The starting design was a 90-residue minibinder set against a NUDIX hydrolase from the Terrabacteria group.

The target sequence: MSETELVVVAIAILHQGDRFLMQLRDDIPGILYPGHWGLFGGHLEPGETPEVALRRELVEEIGYCPPQLALFGEYADARVVRYVFQGALEVGLEALVLGEGWDFALLTVEEIQKGDRFSPKAGVRPLGTPHQRILLDFIAQNRSELARGGGCGF

The starting binder: QEKYFLELFKKLKVSEEDIKEDKTIPFIRSFTNKKGEKFLLASAFYQSDNPKNQKASFVVAKFENGKWKIVINKENVSLEEYEKVLKELR

In silico complex, binder last:
Amino acid sequence: MSETELVVVAIAILHQGDRFLMQLRDDIPGILYPGHWGLFGGHLEPGETPEVALRRELVEEIGYCPPQLALFGEYADARVVRYVFQGALEVGLEALVLGEGWDFALLTVEEIQKGDRFSPKAGVRPLGTPHQRILLDFIAQNRSELARGGGCGF
Amino acid sequence: QEKYFLELFKKLKVSEEDIKEDKTIPFIRSFTNKKGEKFLLASAFYQSDNPKNQKASFVVAKFENGKWKIVINKENVSLEEYEKVLKELR
């Protein structure tokens, strides 16, 4: 029986066609998956719903929040509960203002399947394992619609 | 729902030692598909030098008539089979 309290976060699958917006996390001690590609989002504050928390974090982290966010699901492991939302990225990367992190990019399905991507700032860096699994599950369930350039509302 | 997560996870037949040694990576997912059907998925992914050869074990429960019912239980299958099942649940 675990006596440790679980960390609760909300994160976003932000997609543009068959590409996915990811953050290269700072390579610093004390955070999960330092120097790894991950999804934008963060901790819930007391009293927040997961969607409210995610919208706040997206504004802070990239200066943008999609008008529509839909719950994809809830992923849990022994340490973290992740409420995962998905939404269309309806602006180009030039409209985003990276507030934290080493880099950001739109990753392809192939890069997500491989599990790493080159950053001109940091070299080849891996994806965080839970974020990769979440994206692979999303891709498996939505791939035909992604191939049509996201026209089905993903 | 938390209580049933633990019961579903136990059916994976994945040892706590393997998880502590990072030999397997477990996940529990809850979701509602496009038809409004509610599912719990407990999965474990076994480490492999070649990601294409990675194996998975997973159990799916569906919420029907006020209770959770196991509808899929697969042990040590390919990622292709795992992904096929996910497509069928969408």

Every structure and binding effect described here was predicted by computation, and none was measured.

The binder laid its first strand alongside a target strand, with backbone hydrogen bonds from its Ile28 and Ser30 to the target's Ala76 and Glu74. Between them, binder Arg29 reached target Phe72, Tyr75, Asp137 and Gln141. The binder's Ile25, Phe27 and Phe45 covered one end of a target helix, around Thr129 to Arg133, and its third helix rested farther along, around target Asp137 to Gln141. Each variant was built on the best design so far, the baseline, and compared with it.

## Position 79

The first variant changed leucine 79 to glutamine, and it was about level with the baseline by the score. In the binder's third helix, leucine had only grazed target Arg133, and glutamine did the same. Exchanging a hydrophobic side chain for a polar one seemed to matter little at so loose a contact, and leucine stayed.

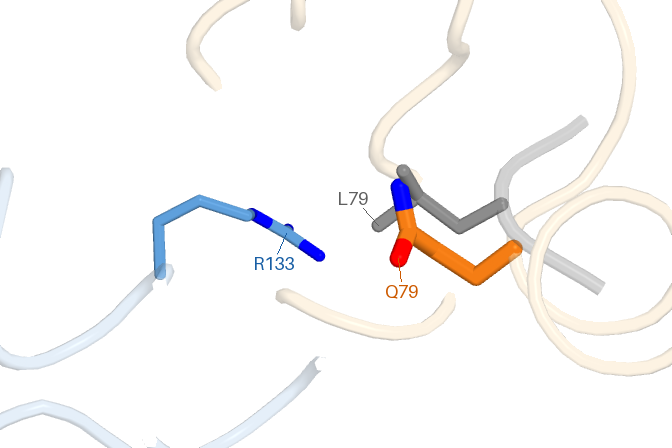
Leucine 79 to glutamine near target Arg133, with the old side chain in gray, the new one in orange and the target in blue. The close-ups each come from a single predicted structure, whose polar contacts are dashed; some don't hold up in repeat predictions, and the text doesn't count them.

## Positions 25 and 31

Changing isoleucine 25 to valine and phenylalanine 31 to tyrosine left the score essentially unchanged. Both were conservative mutations in the first strand. Valine still rested against target Thr129, and tyrosine skimmed target Phe72, Gly73 and Gln141 as phenylalanine had. Neither was kept.

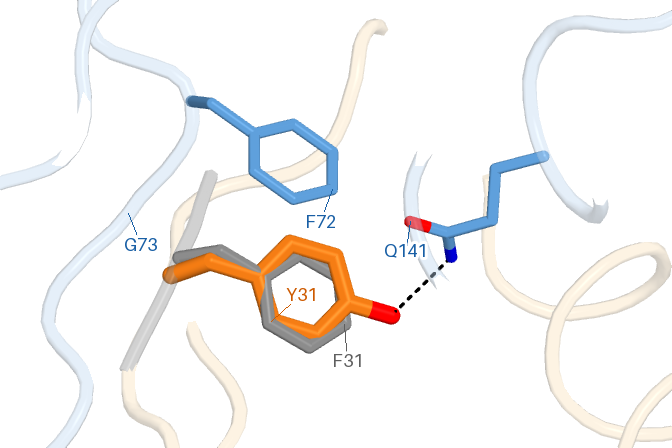
Phenylalanine 31 to tyrosine, with target Phe72, Gly73 and Gln141.

## Positions 31 and 45

With phenylalanine 31 to valine and phenylalanine 45 to glutamine, the variant was far inferior by the score and was dropped. Neither new residue kept a stable contact, whereas Phe45, on the second strand, had lain against target Arg133. The binder shifted: its first helix met the target, while its Ile25, Phe27 and Arg29 came away from target Thr129, Pro130 and Phe72, respectively. Either ring, or both, may have helped hold the original orientation.

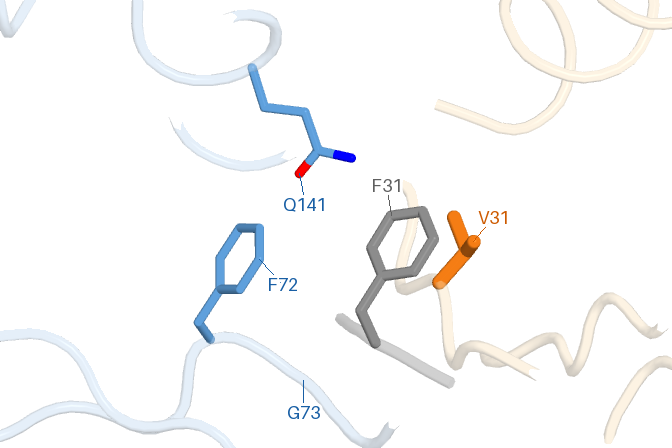
Phenylalanine 31 to valine, with target Phe72, Gly73 and Gln141.

## Positions 28 and 30

Next came isoleucine 28 to leucine and serine 30 to lysine, a pair that proved superior by the score. Both positions kept their backbone hydrogen bonds and added side-chain contact, leucine with target Ala76 and lysine with target Glu74. The new side chains probably reinforced the strand pairing, with lysine's positive charge suiting the glutamate. Their separate effects were unknown, and both entered the baseline.

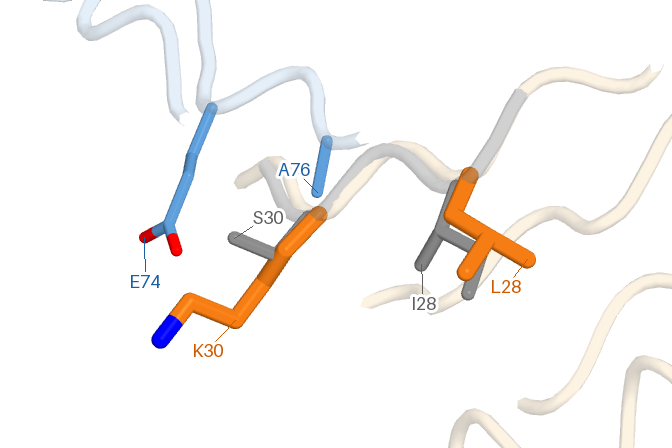
Isoleucine 28 to leucine and serine 30 to lysine, with target Glu74 and Ala76.

## Positions 30, 82 and 83

The combination of lysine 30 to aspartate, tyrosine 82 to alanine and glutamate 83 to glutamine was far inferior by the score. The binder could not be placed reliably, so only the old contacts offered clues. Aspartate would put a negative charge beside target Glu74, and alanine would give up Tyr82's hydrogen bond and packing with target Asp137. Binder Glu83 had leaned on target Ala140. No single mutation could be blamed, and none was kept.

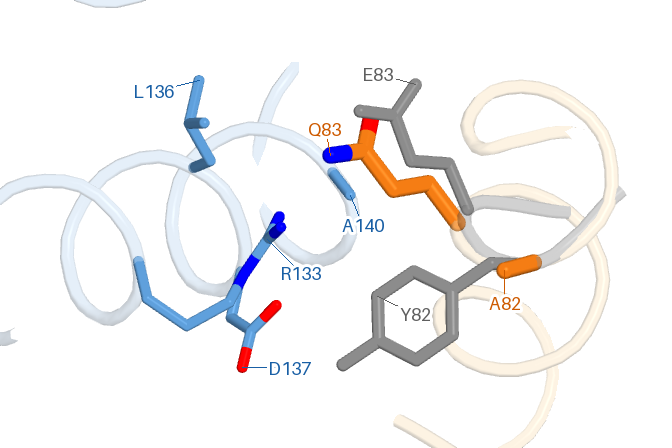
Tyrosine 82 to alanine and glutamate 83 to glutamine, overlaid on the earlier pose with target Arg133, Leu136, Asp137 and Ala140.

## Positions 29 and 34

Mutating arginine 29 to glutamate and lysine 34 to arginine gave a variant greatly inferior by the score. Its placement was uncertain. Binder Arg29 had formed a salt bridge with target Asp137, so reversing its charge plausibly introduced repulsion. The loop mutation preserved the positive charge that had paired with target Glu145, making it the less likely cause. The baseline stood.

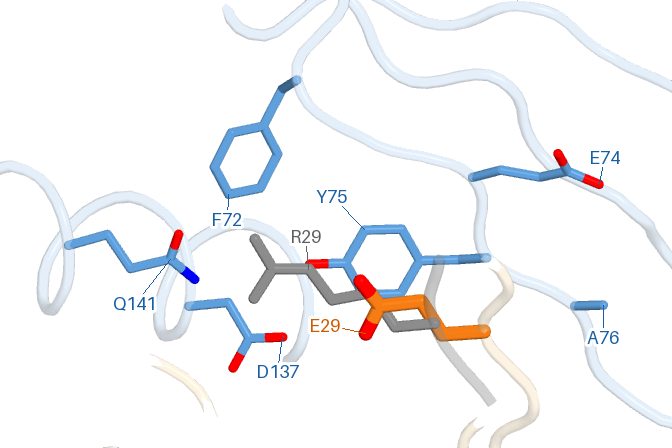
Arginine 29 to glutamate, with target Phe72, Tyr75, Asp137 and Gln141.

## Positions 30, 45 and 86

This variant carried lysine 30 to tyrosine, phenylalanine 45 to tyrosine and leucine 86 to serine, and by the score it was inferior by a wide margin. No dependable arrangement emerged, and it was discarded. Binder Leu86 had nestled against target Asp137 and Gln141, a space that small, polar serine might fill poorly. The tyrosines could also have disturbed the contacts with target Glu74 and Arg133.

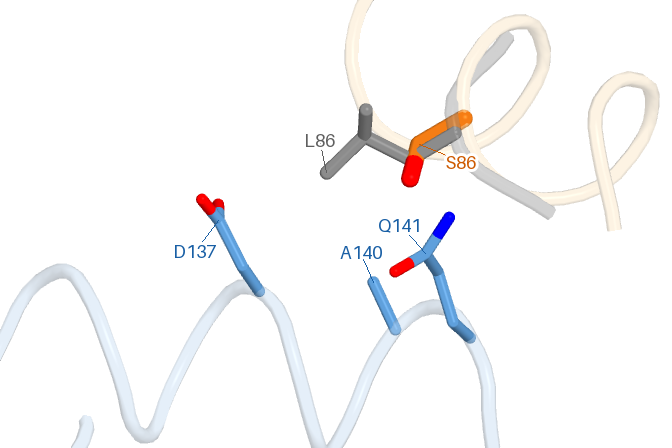
Leucine 86 to serine, overlaid on the earlier pose with target Asp137, Ala140 and Gln141.

## Positions 45, 82 and 83

Phenylalanine 45 to leucine, tyrosine 82 to aspartate and glutamate 83 to asparagine together made a design far inferior by the score. Its position on the target was unresolved. One possible cause was the aspartate, which replaced a hydrogen-bond donor to target Asp137 with a like charge. Losing the ring against target Arg133 or altering the contact with target Ala140 may have contributed. The baseline was retained.

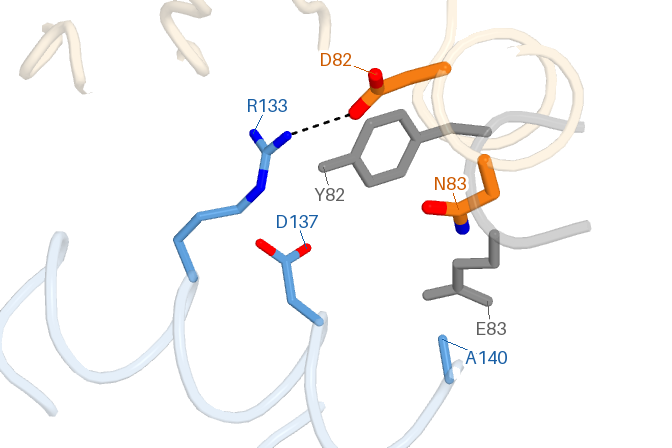
Tyrosine 82 to aspartate and glutamate 83 to asparagine, with target Arg133, Asp137 and Ala140.

## Positions 31, 79 and 87

A variant with phenylalanine 31 to tryptophan, leucine 79 to glutamine and lysine 87 to glutamine was superior by the score and became the baseline. Binder Gln79 now hydrogen-bonded to target Arg133, and the binder's unchanged Glu83 gained a salt bridge with target Arg143. Positions 31 and 87 still touched the target only lightly. Because Gln79 alone had made no difference earlier, the gain seemed to depend on the other mutations present.

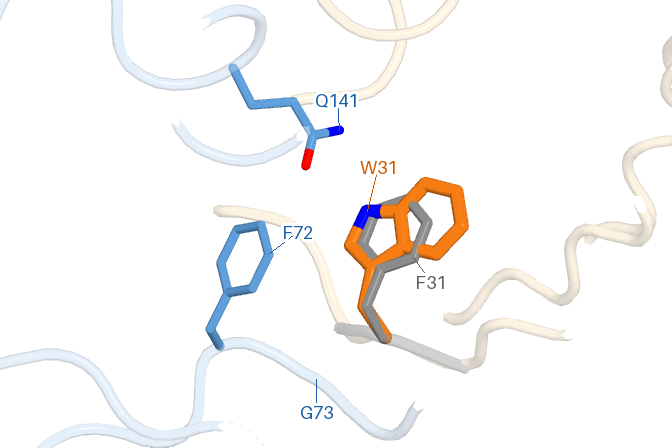
Phenylalanine 31 to tryptophan, with target Phe72, Gly73 and Gln141.

## Position 29

On its own, arginine 29 to valine was roughly equal to the baseline by the score. Valine stayed against target Tyr75 but gave up arginine's contact with Phe72, hydrogen bonds to Tyr75 and Gln141, and salt bridge with Asp137. Binder Leu28 and Leu86 also lost contacts. The interface did not explain why this cost so little, but the arginine was evidently dispensable here. It stayed in the baseline nonetheless.

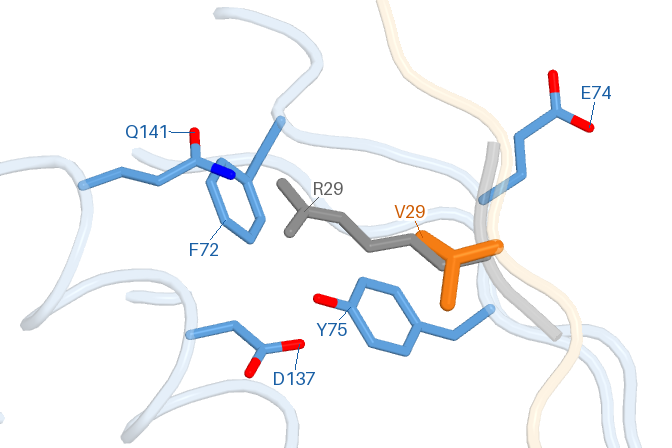
Arginine 29 to valine, with target Phe72, Tyr75, Asp137 and Gln141.

## Position 31

Changing tryptophan 31 to glutamine produced a design inferior by the score. The new glutamine hydrogen-bonded to target Gln141, and binder Gln87 to the backbone of target Ala140, but binder Lys30 lost the salt bridge it had by then formed with target Glu74. Despite its slight contact, the large ring may have steadied the first strand, and it was retained.

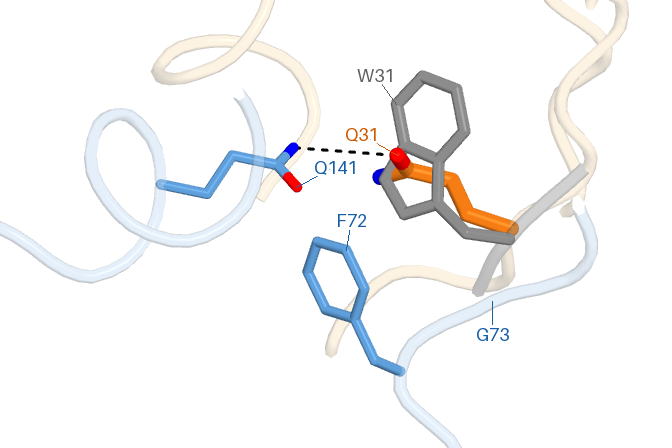
Tryptophan 31 to glutamine, with target Phe72, Gly73 and Gln141.

## Positions 25, 29 and 30

With isoleucine 25 to glutamine, arginine 29 to valine and lysine 30 to serine, the score hardly moved. Glutamine merely brushed target Thr129 and Tyr33, valine again held only target Tyr75, and serine lost the side-chain contacts with target Glu74. The backbone hydrogen bond to Glu74 survived, suggesting that strand pairing could tolerate sparser side-chain contacts. The baseline did not change.

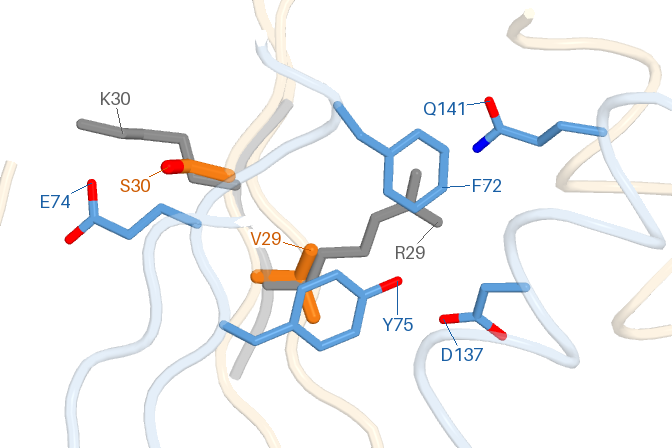
Arginine 29 to valine and lysine 30 to serine, with target Phe72, Glu74, Tyr75, Asp137 and Gln141.

## Positions 2 and 83

Glutamate 2 to serine, paired with glutamate 83 to alanine, was about even with the baseline by the score. Position 2, in the first helix, had no lasting target contact either way. Alanine lost the salt bridge with target Arg143 and most of the contact with target Ala140, so those interactions apparently contributed little. Neither mutation was carried forward.

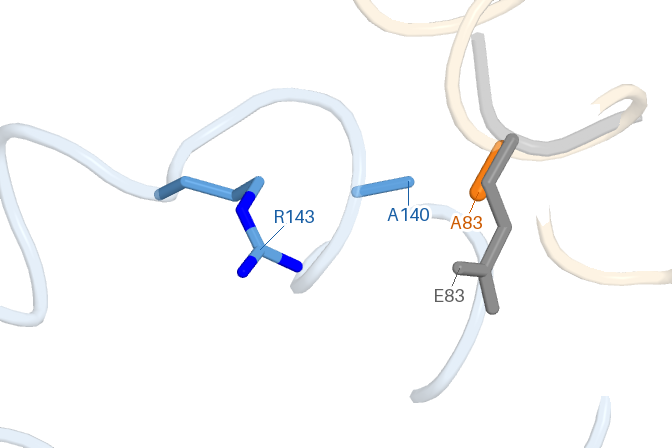
Glutamate 83 to alanine, with target Ala140 and Arg143.

## Position 51

The single mutation of proline 51 to alanine was superior by the score. In a binder loop, proline had rested on target Lys114, whereas alanine lay against target Gln113 and formed a backbone-to-backbone hydrogen bond with it. Proline restricts the backbone and lacks an amide hydrogen, so replacing it probably let the loop make this pairing. Although binder Gln79 lost its hydrogen bond to target Arg133, the variant became the baseline.

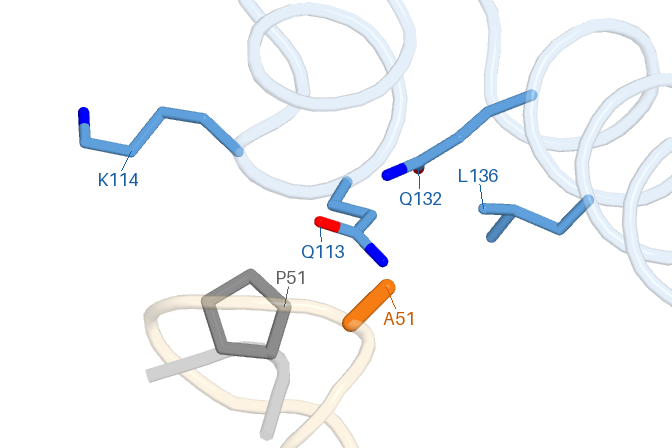
Proline 51 to alanine, with target Gln113, Lys114, Gln132 and Leu136.

## Position 5

Mutating phenylalanine 5 to alanine made no appreciable difference by the score. This first-helix position had no persistent target contact with either side chain, which fitted its tolerance of so large a cut. The baseline kept phenylalanine.

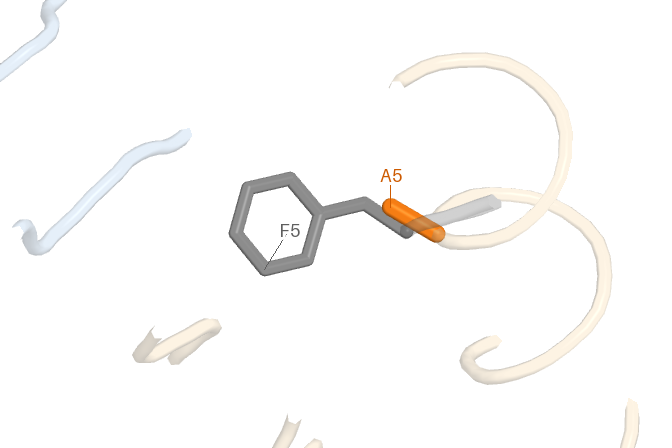
Phenylalanine 5 to alanine, with no target residue near enough to draw.

## Positions 29, 48 and 49

Combining arginine 29 to valine, serine 48 to isoleucine and aspartate 49 to lysine yielded a variant inferior by the score. The loop gained contacts: Ile48 met target Thr129, and Lys49 formed a salt bridge with target Asp116 and a backbone hydrogen bond to target Gln132. However, valine again held only target Tyr75, binder Phe27 left target Thr129, and binder Leu86 left target Gln141. Since valine had been tolerated before, the loop mutations or the combination were probably responsible. All were dropped.

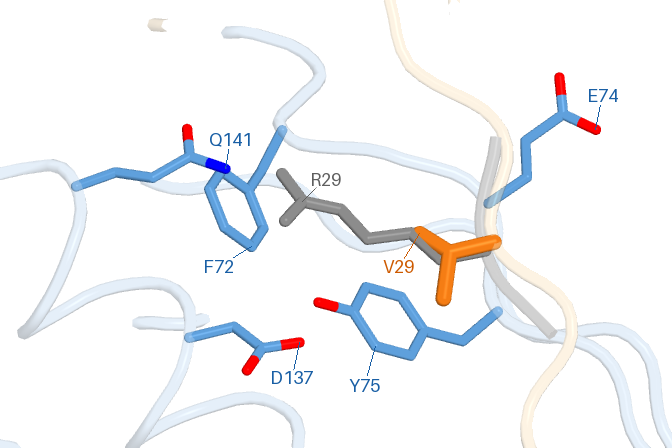
Arginine 29 to valine, with target Phe72, Glu74, Tyr75, Asp137 and Gln141.

## Position 45

Phenylalanine 45 to glutamate came out inferior by the score. A salt bridge with target Arg133 replaced the ring's packing there. Binder Phe27 moved from target Thr129 and Pro130 to Tyr75, and binder Lys30 lost its salt bridge, although binder Lys34 and Gln79 gained hydrogen bonds. A ring lying along the arginine seemed to suit this patch better than an opposite charge did, and phenylalanine stayed.

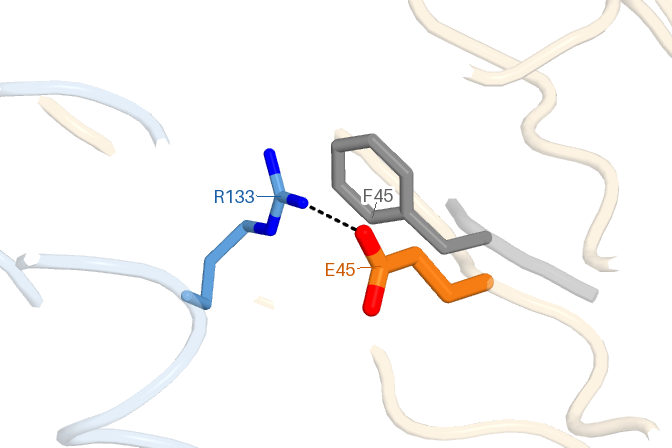
Phenylalanine 45 to glutamate, with target Arg133.

## Positions 26, 49 and 83

With proline 26 to valine, aspartate 49 to lysine and glutamate 83 to alanine, the design was inferior by the score and was set aside. Valine only grazed target Asp77, lysine found no stable partner, and alanine loosened the contact with target Ala140. Binder Gln79 regained its bond to target Arg133, but binder Phe27 and Ala51 no longer pressed against target Thr129 and Gln113. Lys49 had now appeared in two inferior variants, though never alone, so its role remained uncertain.

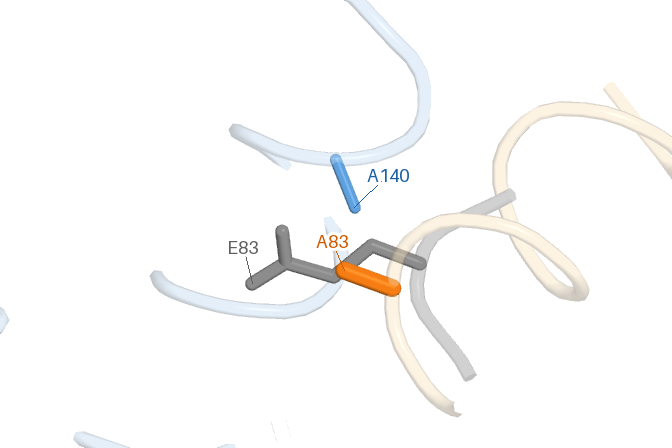
Glutamate 83 to alanine, with target Ala140.

## The resulting design

The best design was the baseline established by proline 51 to alanine. It also carried isoleucine 28 to leucine, serine 30 to lysine, phenylalanine 31 to tryptophan, leucine 79 to glutamine and lysine 87 to glutamine. It was far superior to the start by the score, and its interface was predicted with confidence.

Its sequence: QEKYFLELFKKLKVSEEDIKEDKTIPFLRKWTNKKGEKFLLASAFYQSDNAKNQKASFVVAKFENGKWKIVINKENVSQEEYEKVLQELR

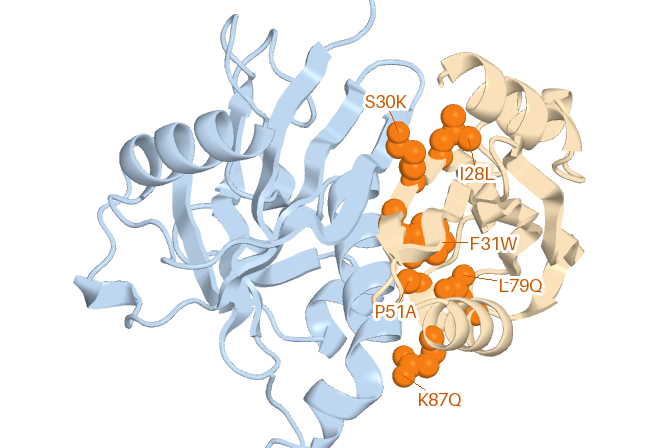
The whole final complex, with the target in pale blue, the binder in pale orange and the side chains that differ from the start as orange spheres.

The predictions favored a binder strand paired with target Glu74 and Ala76, presenting Leu28 and Lys30 together and an aromatic residue at 31. Against the target helix, they favored keeping binder Phe27 and Phe45 around target Pro130 and Arg133, and binder Tyr82 and Leu86 around target Asp137 and Gln141. Of these bulky residues only Phe45 was mutated alone, and Phe27 was never changed. In the binder's loop, alanine was preferred to proline at 51, where the backbone paired with target Gln113.

Binder position 29 accepted arginine or valine, and positions 25 and 83 also showed some tolerance. The predictions disfavored glutamine at 31 and glutamate at 45. They also argued against acidic residues at binder positions 29, 30 and 82, facing target Glu74 and Asp137, although that evidence came from combined mutations. Overall, they favored preserving backbone pairing and aromatic side chains over trading a ring for an extra hydrogen bond or salt bridge.